Interviewer: The target is the Streptococcus daunorubicin resistance ATP-binding protein DrrA: MKTLSFELLPGQSHLVSHYEGLPDMTIDRQGNSLNIEFDSSCYQSADIIKQTLSDFEIRDLKMMDTDIEDIIRRFYRKEL

The starting antibody Fv, numbered sequentially along each chain, is: VH: EVQLQQSGAELVKAGASVKLSCPASGLDFELQDAHWVKQRPEQGLEWIGRINPLFGSTKFDPKFQGKATITADTSSNTAYLQLSSLTSEDTAVYYCARAERFILKYWGQGTTLTVSS VL: DIQMTQSSSSFSVSLGDRVTITCKATEDIYDVLAWYQQKPGSAPRLLISGASNLETGVPSRFSGSGSGKDYTLSITSLQTEDVATYYCQQHKKDPLTFGGGTKLEIK

Modelled complex:
């Protein structure tokens, strides 16, 4: 699972509806923060980025790989 | 230049199905949702539904659930509307439109469908 | 569903008039509203997006305003080519919905 986080420029209230109902994808929008969690075996992050940049003006974006983050946490907890 | 060249007028018997086409040029087909809008004589505009060609997701007005199917073919840059179990209430002009930032900016010329008994 | 109401189905107008067309939503739509012009035998044409943003190529005599539930399309100095039916549309929520239309007719 990966998460794309977009910081939208203010004043954009329109829909993010073309992602709704897609399997293995979760959308969370709170104000100007748009977060899309998706199964990277089903979706390409590049496609989600292209579509979102076409729909919104953004200030910033970042991507988090949940599996890598879990591996790093397990590593630091186990041994030192 | 964006152009939406809808298929020609159709005369179809009640109970049959029809598939209308909307080939587009001059836009990035994958990134712009394709919408279908119905307009009966003496009535306004009714939104039928849309498809996102990149992800294949669809959304419909509940009134058209089970009546309408929307598909897209990215290789031919074409959106389709299929209407099933046609009745006289389906006699209308059907417009395709392509959205830019969720706004229906580019419109086809419309396809007239006449359903005969 | 969000219903869009245009209170007048038609106006009788004269060339040069200032015309105001209103549109009301059943709930707040936060300026997520477009206006379209449609002439007989033709597809709708986008005039205004975001309640007030004039589309490229649309004459400056057209303007949009409003907020919340209440929106207005204004035409100053009406021209012959402005005789048409005008529709508002919200795209804040699915299903997308149009107003019933307001037809301008020359007196």
């Amino acid at each position: 699972m990966k998460t794309l986080s977009f910081e939208l420029l203010p004043g954009q209230s329109h829909l993010v509806s073309h992602y709704e109902g897609l399997p293995d994808m979760t959308i969370d929008r709170q104000g100007n923060s748009l977060n899309i969690e998706f199964d990277s075996s089903c979706y390409q992050s590049a496609d989600i980025i292209k579509q979102t940049l076409s729909d919104f003006e953004i200030r910033d974006l970042k991507m988090m790989d949940t599996d890598i983050e879990d591996i790093i946490r397990r590593f630091y907890r186990k041994e030192l | 230049e964006v152009q939406l060249q809808q298929s020609g007028a159709e005369l179809v018997k009640a109970g049959a199905s029809v598939k209308l086409s909307c080939p587009a040029s001059g836009l990035d087909f994958e990134l712009q949702d394709a919408h279908w809008v119905k307009q009966r004589p003496e009535q306004g505009l009714e939104w039928i539904g849309r498809i996102n060609p990149l992800f294949g997701s669809t959304k419909f007005d509940p009134k058209f659930q089970g009546k309408a199917t929307i598909t897209a073919d990215t290789s031919s840059n074409t959106a389709y509307l299929q209407l099933s179990s046609l009745t006289s209430e389906d006699t209308a002009v059907y417009y395709c439109a392509r959205a830019e930032r969720f706004i229906l900016k580019y419109w086809g010329q419309g396809t007239t469908l006449t359903v005969s008994s | 569903d969000i219903q869009m109401t245009q209170s007048s189905s038609s106006f009788s107008v004269s060339l040069g008039d200032r015309v105001t067309i209103t549109c009301k939503a059943t709930e707040d739509i936060y300026d997520v509203l477009a206006w379209y012009q449609q002439k007989p035998g033709s597809a709708p044409r986008l005039l205004i997006s975001g309640a007030s943003n004039l589309e490229t190529g649309v004459p400056s005599r057209f303007s949009g305003s409003g907020s919340g539930k209440d929106y207005t399309l204004s035409i100053t100095s009406l021209q012959t080519e402005d005789v048409a039916t005008y529709y508002c549309q919200q795209h804040k929520k699915d299903p997308l919905t149009f107003g019933g239309g307001t037809k301008l007719e020359i007196k």

Designer: All structures and binding outcomes here are computed, not measured.

Interviewer: Is H:Asp33→Glu/H:Leu54→Ile/L:Val32→Tyr expected to bind less well than our starting template?

Designer: Yes, weaker binding is predicted. In the heavy chain, H:Asp33 rests against target His18 and H:Leu54 against target Asp47; in the light chain, L:Val32 meets target Ser13 and His14. The variant cannot be placed reliably, so the cause is unclear.

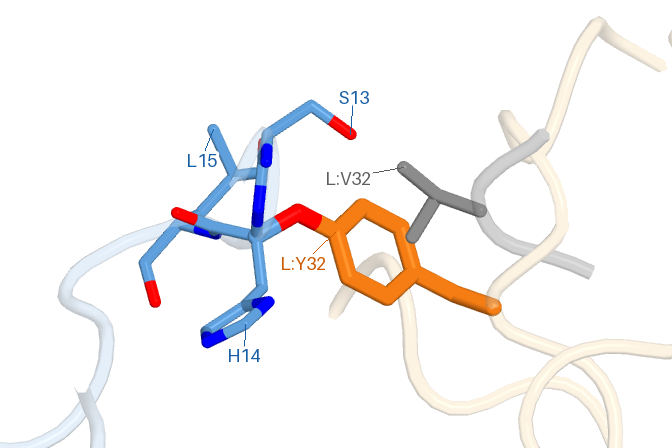
L:Val32→Tyr near Ser13, His14 and Leu15, with the old side chain gray, the new orange and target residues blue. Here and below, any dashes link polar atoms that lie close in one sampled model; some don't hold up in repeat predictions, and the text doesn't count them.

Interviewer: Assuming H:Ser57→Gly were built, would it beat the template?

Designer: By prediction, yes, so it becomes the template. Serine hydrogen-bonds to the His18 backbone and leans on Leu22 (unprefixed residues are always the target's). Glycine only grazes Leu22, and the H:Lys59 salt bridge to Glu20 disappears. These losses don't explain the gain.

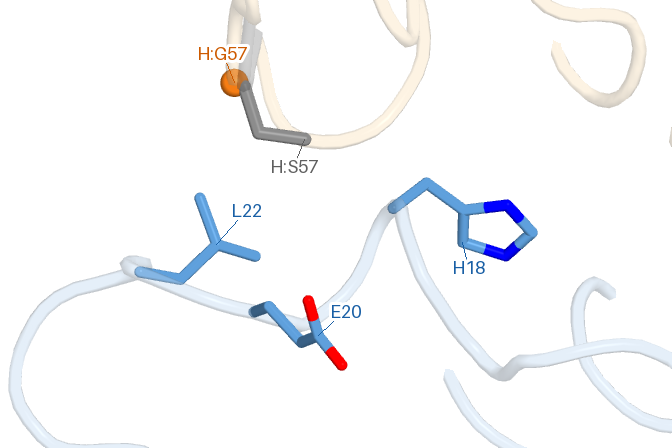
H:Ser57→Gly near target His18, Glu20 and Leu22.

Interviewer: Evaluate H:Leu54→Ile/H:Arg101→Asn/H:Phe102→Tyr: is the predicted binding better, worse, or equivalent?

Designer: Far worse, by prediction, with no dependable pose. In the template, H:Arg101 pairs with Glu57, while H:Phe102 sits among His14, His18, Asp55 and Phe56. Removing the charge or adding a hydroxyl could hurt, but neither is isolated.

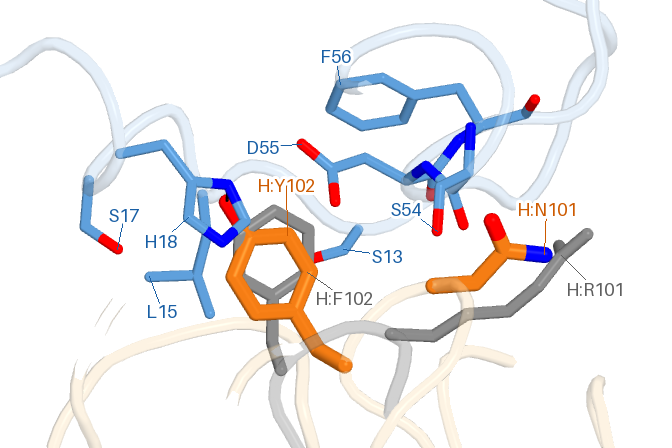
H:Arg101→Asn/H:Phe102→Tyr near target His18, Asp55 and Phe56.

Interviewer: If H:Arg50→Tyr/H:Leu54→Arg/H:Lys59→Tyr were made, would predicted binding be stronger or weaker?

Designer: Much weaker is the expectation. H:Arg50 originally hydrogen-bonds to Ser17, H:Leu54 meets Asp47, and H:Lys59 lies against Glu20. Arginine near Asp47 sounds attractive, but no trustworthy pose emerges to show a pairing.

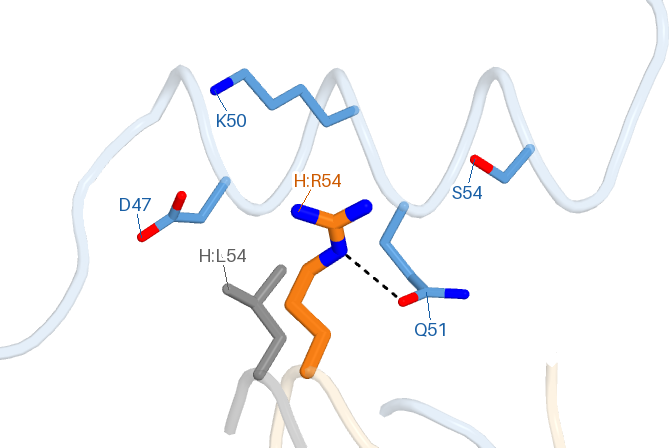
H:Leu54→Arg near target Asp47, Lys50 and Gln51.

Interviewer: Briefly, how does H:Asn52→Asp/L:Tyr30→Ser/L:Lys93→Glu fare against the template?

Designer: It is predicted to fare far worse. H:Asn52 contacts His18 and hydrogen-bonds to Gln51, while the two light-chain residues only skim the target. The new pose is uncertain, though added negative charge may suit this acidic site poorly.

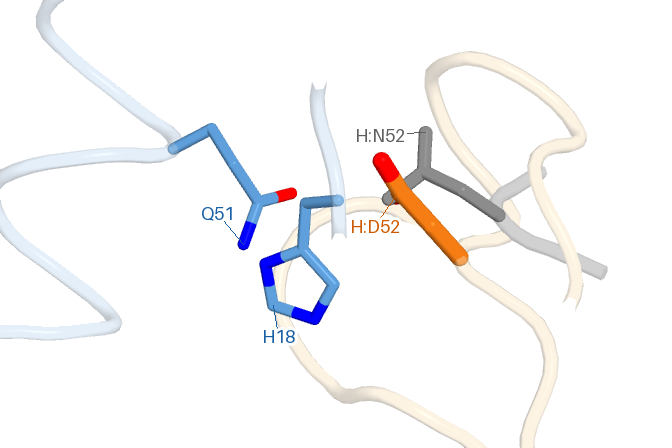
H:Asn52→Asp near target His18 and Gln51.

Interviewer: Is weaker binding expected from H:Asp33→Gln/H:Arg50→Trp/H:Leu54→Pro?

Designer: Yes, weaker binding is predicted. The pose shifts: position H:33 trades His18 for a hydrogen bond to Asp55, H:50 trades its Ser17 bond for packing against His18, and H:54 moves from Asp47 to Gln51. H:Leu31 loses Gln51 and Ser54, and H:Phe55 loses Tyr19, which may outweigh the new contacts.

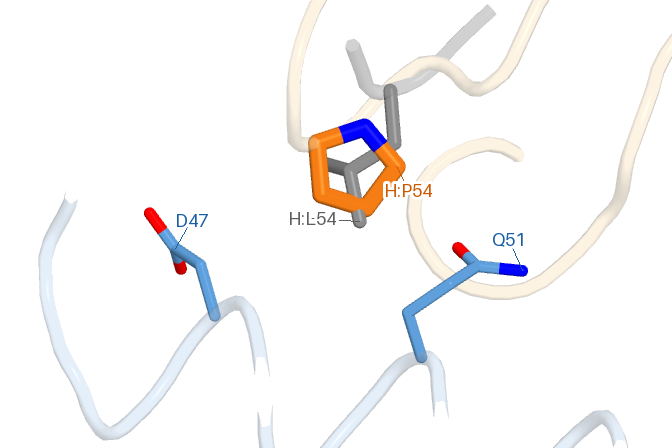
H:Leu54→Pro near target Asp47 and Gln51.

Interviewer: Assuming H:Asp33→Gln were built alone, would it beat the template?

Designer: Probably not; it is predicted to fall short. Glutamine gives up His18 and merely brushes Asp55. The shifted pose brings the light chain onto His18 but breaks the H:Asn52 hydrogen bond to Gln51, apparently a poor exchange.

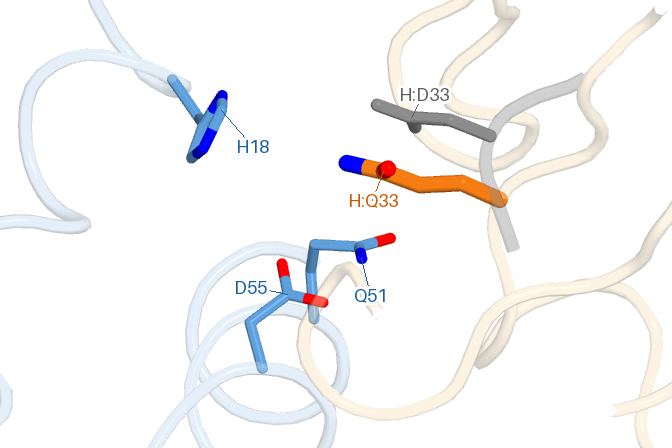
H:Asp33→Gln near target His18, Gln51 and Asp55.

Interviewer: Evaluate H:Asp33→Arg/H:Asn52→Ser/H:Gly56→Arg: better, worse, or equivalent?

Designer: A better binder by prediction, and the new template. H:Arg33 replaces the His18 contact with a salt bridge to Asp55. H:Ser52 loses asparagine's His18 contact and Gln51 bond, and H:Arg56, like glycine, has no stable partner. As the pose shifts, H:Phe102 gains Tyr19, and the light-chain backbone bonds to Ser17 and His18. The salt bridge plausibly helps, although the three substitutions come together.

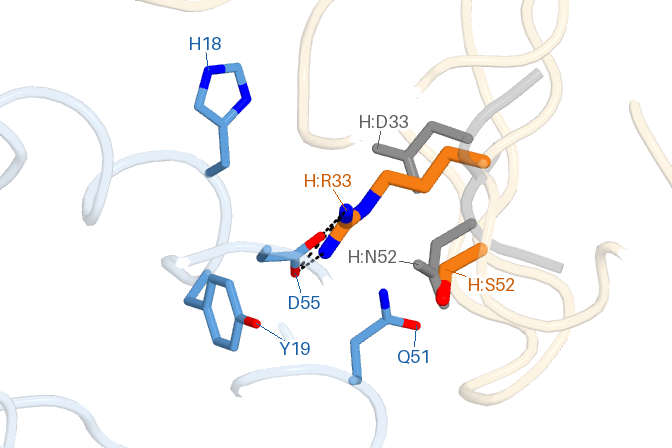
H:Asp33→Arg/H:Asn52→Ser near target His18, Gln51 and Asp55.

Interviewer: If H:Phe102→Lys were made, would you call the result stronger or weaker?

Designer: Much weaker, as modelled. Phenylalanine nestles among Leu15, His18, Tyr19, Asp55 and Phe56. Lysine instead touches Val16 and hydrogen-bonds to the Val16 and His18 backbones. A flexible, charged chain seems a poor substitute for a ring in this largely aromatic hollow.

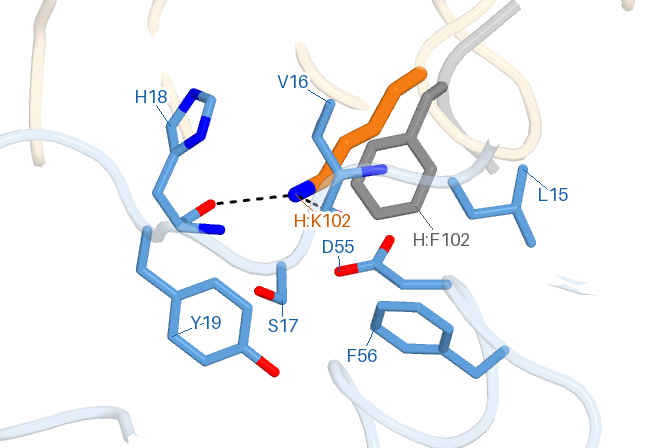
H:Phe102→Lys near target Val16, His18, Tyr19 and Phe56.

Interviewer: How does H:Gly57→Ser/L:His91→Tyr/L:Leu96→Tyr fare?

Designer: It fares better in the predictions and becomes the template. L:Tyr91 keeps the backbone hydrogen bond to His18 and adds packing against Leu15. L:Tyr96 presses on His18, which leucine hardly reaches. Restored H:Ser57 grazes Leu22 just as glycine does, so the tyrosines look the likelier contributors, though neither is isolated.

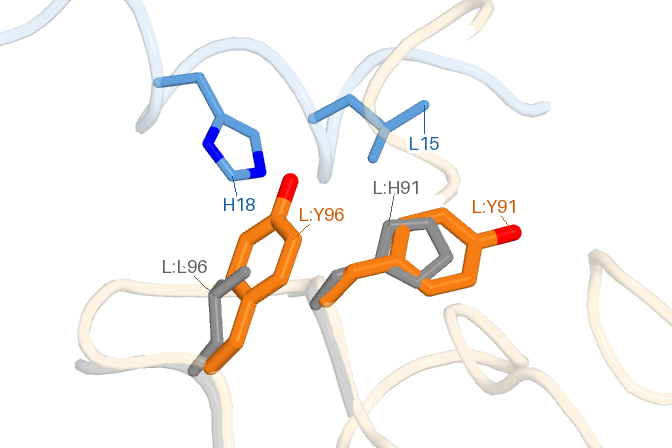
L:His91→Tyr/L:Leu96→Tyr near target Leu15 and His18.

Interviewer: Would H:Leu31→Trp/L:Tyr30→Lys/L:Tyr91→Leu be expected to bind less well?

Designer: Yes, weaker binding is expected. H:Trp31 keeps Lys50 and Gln51 and adds Ser54, but loses the backbone hydrogen bond to Gln51. L:Lys30 still meets His14, while L:Leu91 lets go of Leu15. Either loss could matter, despite new contacts elsewhere.

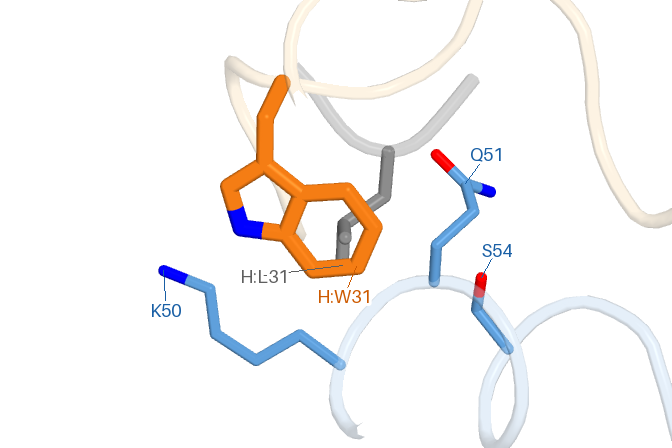
H:Leu31→Trp near target Lys50, Gln51 and Ser54.

Interviewer: Assuming H:Arg33→Thr/H:Leu54→Lys/H:Phe102→Asn were built, would it beat the template?

Designer: Probably not; it is predicted to fall far short. It removes the arginine paired with Asp55, the leucine against Asp47 and the ring in the hollow. With no credible pose, I can only infer that too much support disappears at once.

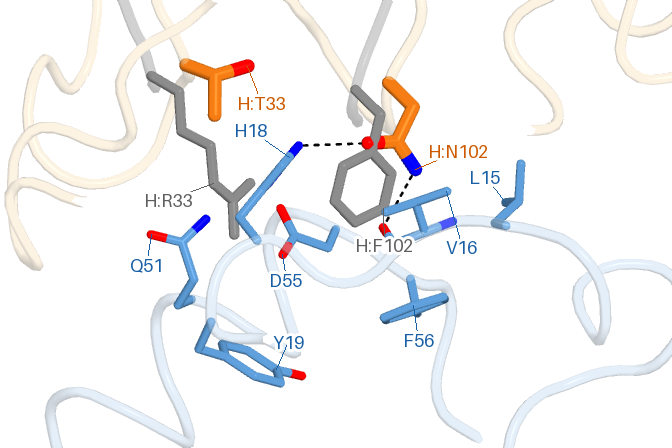
H:Arg33→Thr/H:Phe102→Asn near target Tyr19, Gln51, Asp55 and Phe56.

Interviewer: Evaluate H:Arg33→Asp/H:Arg56→Gly/H:Ile103→Val: better, worse, or equivalent?

Designer: A worse binder, as computed. H:Asp33 hydrogen-bonds to Gln51 but cannot form arginine's salt bridge with Asp55. Glycine drops the bond that H:Arg56 makes to the Cys42 backbone in this template, and neither residue at H:103 has a lasting contact. Losing the arginines is the likely cost.

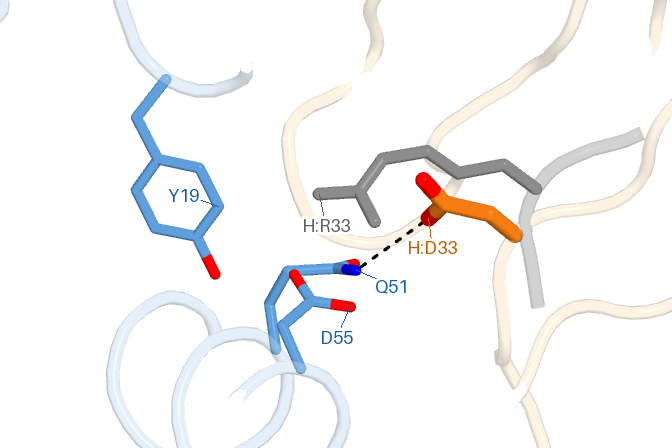
H:Arg33→Asp near target Tyr19, Gln51 and Asp55.

Interviewer: If H:Arg50→Val/H:Phe55→Tyr/L:Tyr30→Asn were made, would modelled binding be stronger or weaker?

Designer: Neither; comparable binding is predicted, and the template stays. H:Arg50 now scarcely reaches His18, so valine has little to lose. H:Tyr55 keeps Tyr19, Leu22, Met25 and Gln51, exchanging Ile48 for Tyr43. L:Asn30 holds His14 and adds a hydrogen bond to it. Largely preserved packing may explain the tie.

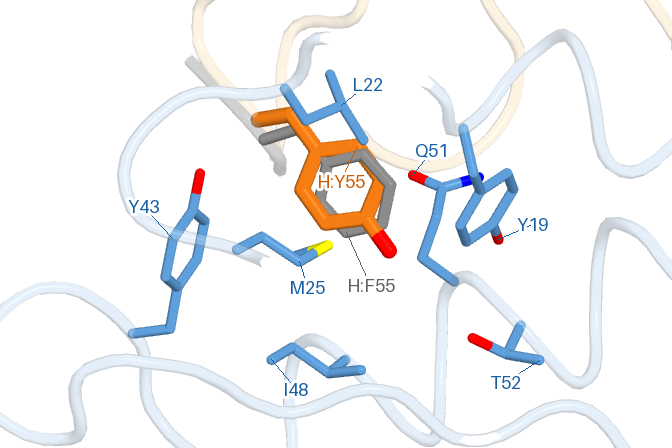
H:Phe55→Tyr near target Tyr19, Leu22, Met25 and Tyr43.

Interviewer: How does H:Arg33→Glu/L:Tyr91→Asp/L:Tyr96→Ile fare?

Designer: Far worse, by prediction. Both new acids hydrogen-bond to His18, but the Asp55 salt bridge goes, along with tyrosine packing against Leu15 and His18 and the L:Lys92 backbone bond to Ser17. The new polar contacts apparently cannot compensate.

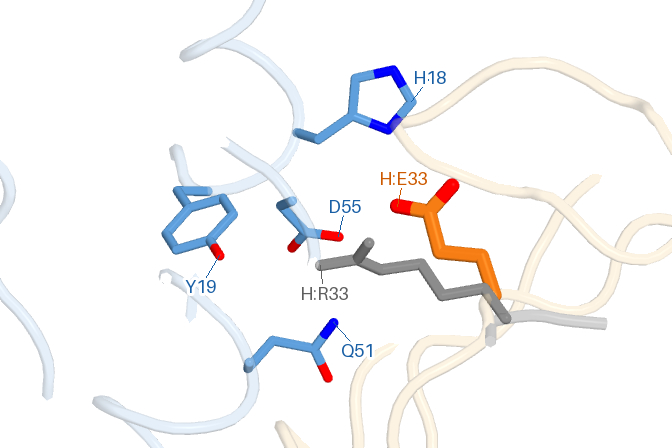
H:Arg33→Glu near target His18, Gln51 and Asp55.

Interviewer: Is H:Phe102→Gln expected to bind less well than the template?

Designer: Yes, weaker binding is predicted. Glutamine keeps His18 and bonds to the Val16 backbone, but abandons Leu15, Tyr19, Asp55 and Phe56. As with lysine, hydrogen bonding seems unable to replace the ring's broad packing.

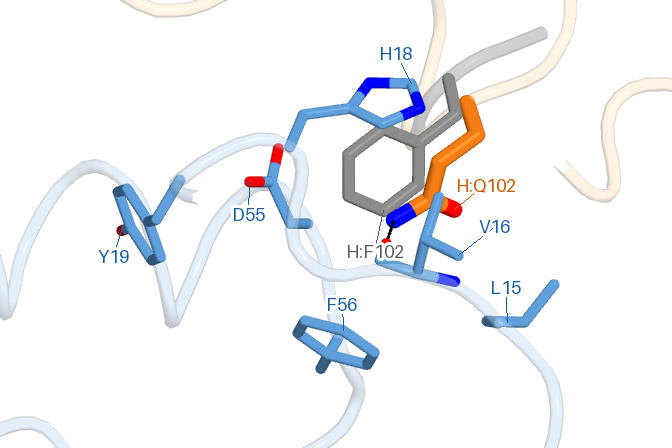
H:Phe102→Gln near target Val16, His18, Tyr19 and Phe56.

Interviewer: Which design is best overall?

Designer: The one carrying H:Asp33→Arg/H:Asn52→Ser/H:Gly56→Arg/L:His91→Tyr/L:Leu96→Tyr, with H:Ser57 restored. It has a confidently modelled interface and is predicted to bind far better than the start: VH: EVQLQQSGAELVKAGASVKLSCPASGLDFELQRAHWVKQRPEQGLEWIGRISPLFRSTKFDPKFQGKATITADTSSNTAYLQLSSLTSEDTAVYYCARAERFILKYWGQGTTLTVSS VL: DIQMTQSSSSFSVSLGDRVTITCKATEDIYDVLAWYQQKPGSAPRLLISGASNLETGVPSRFSGSGSGKDYTLSITSLQTEDVATYYCQQYKKDPYTFGGGTKLEIK

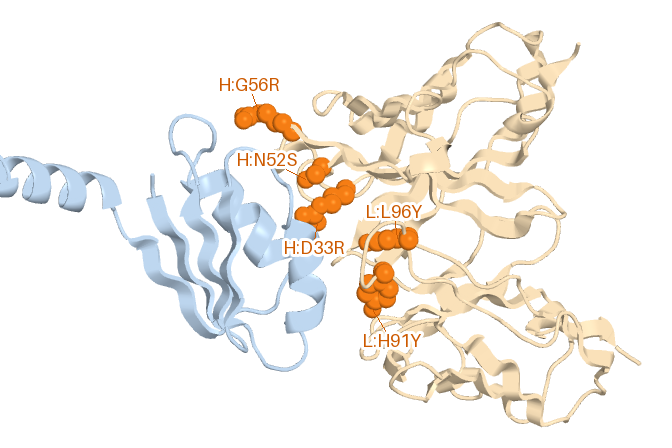
The final complex, with the target pale blue, the binder pale orange and side chains differing from the start as orange spheres.

Interviewer: What does this target want from a binder?

Designer: The predictions favor aromatic packing flanked by positive charge. The clearest case is H:Phe102, in the hollow around Leu15, His18, Tyr19 and Phe56. Combined substitutions also support H:Arg33 against Asp55, tyrosines at L:91 and L:96 against Leu15 and His18, and phenylalanine or tyrosine at H:55 over Tyr19, Leu22 and Met25. The best design keeps H:Arg101 paired with Glu57, H:Leu31 against Gln51 and H:Leu54 against Asp47, though their separate contributions are unknown.

The predictions disfavor polar replacements for H:Phe102, acids or glutamine at H:33, and giving up broad ring contacts for extra hydrogen bonds.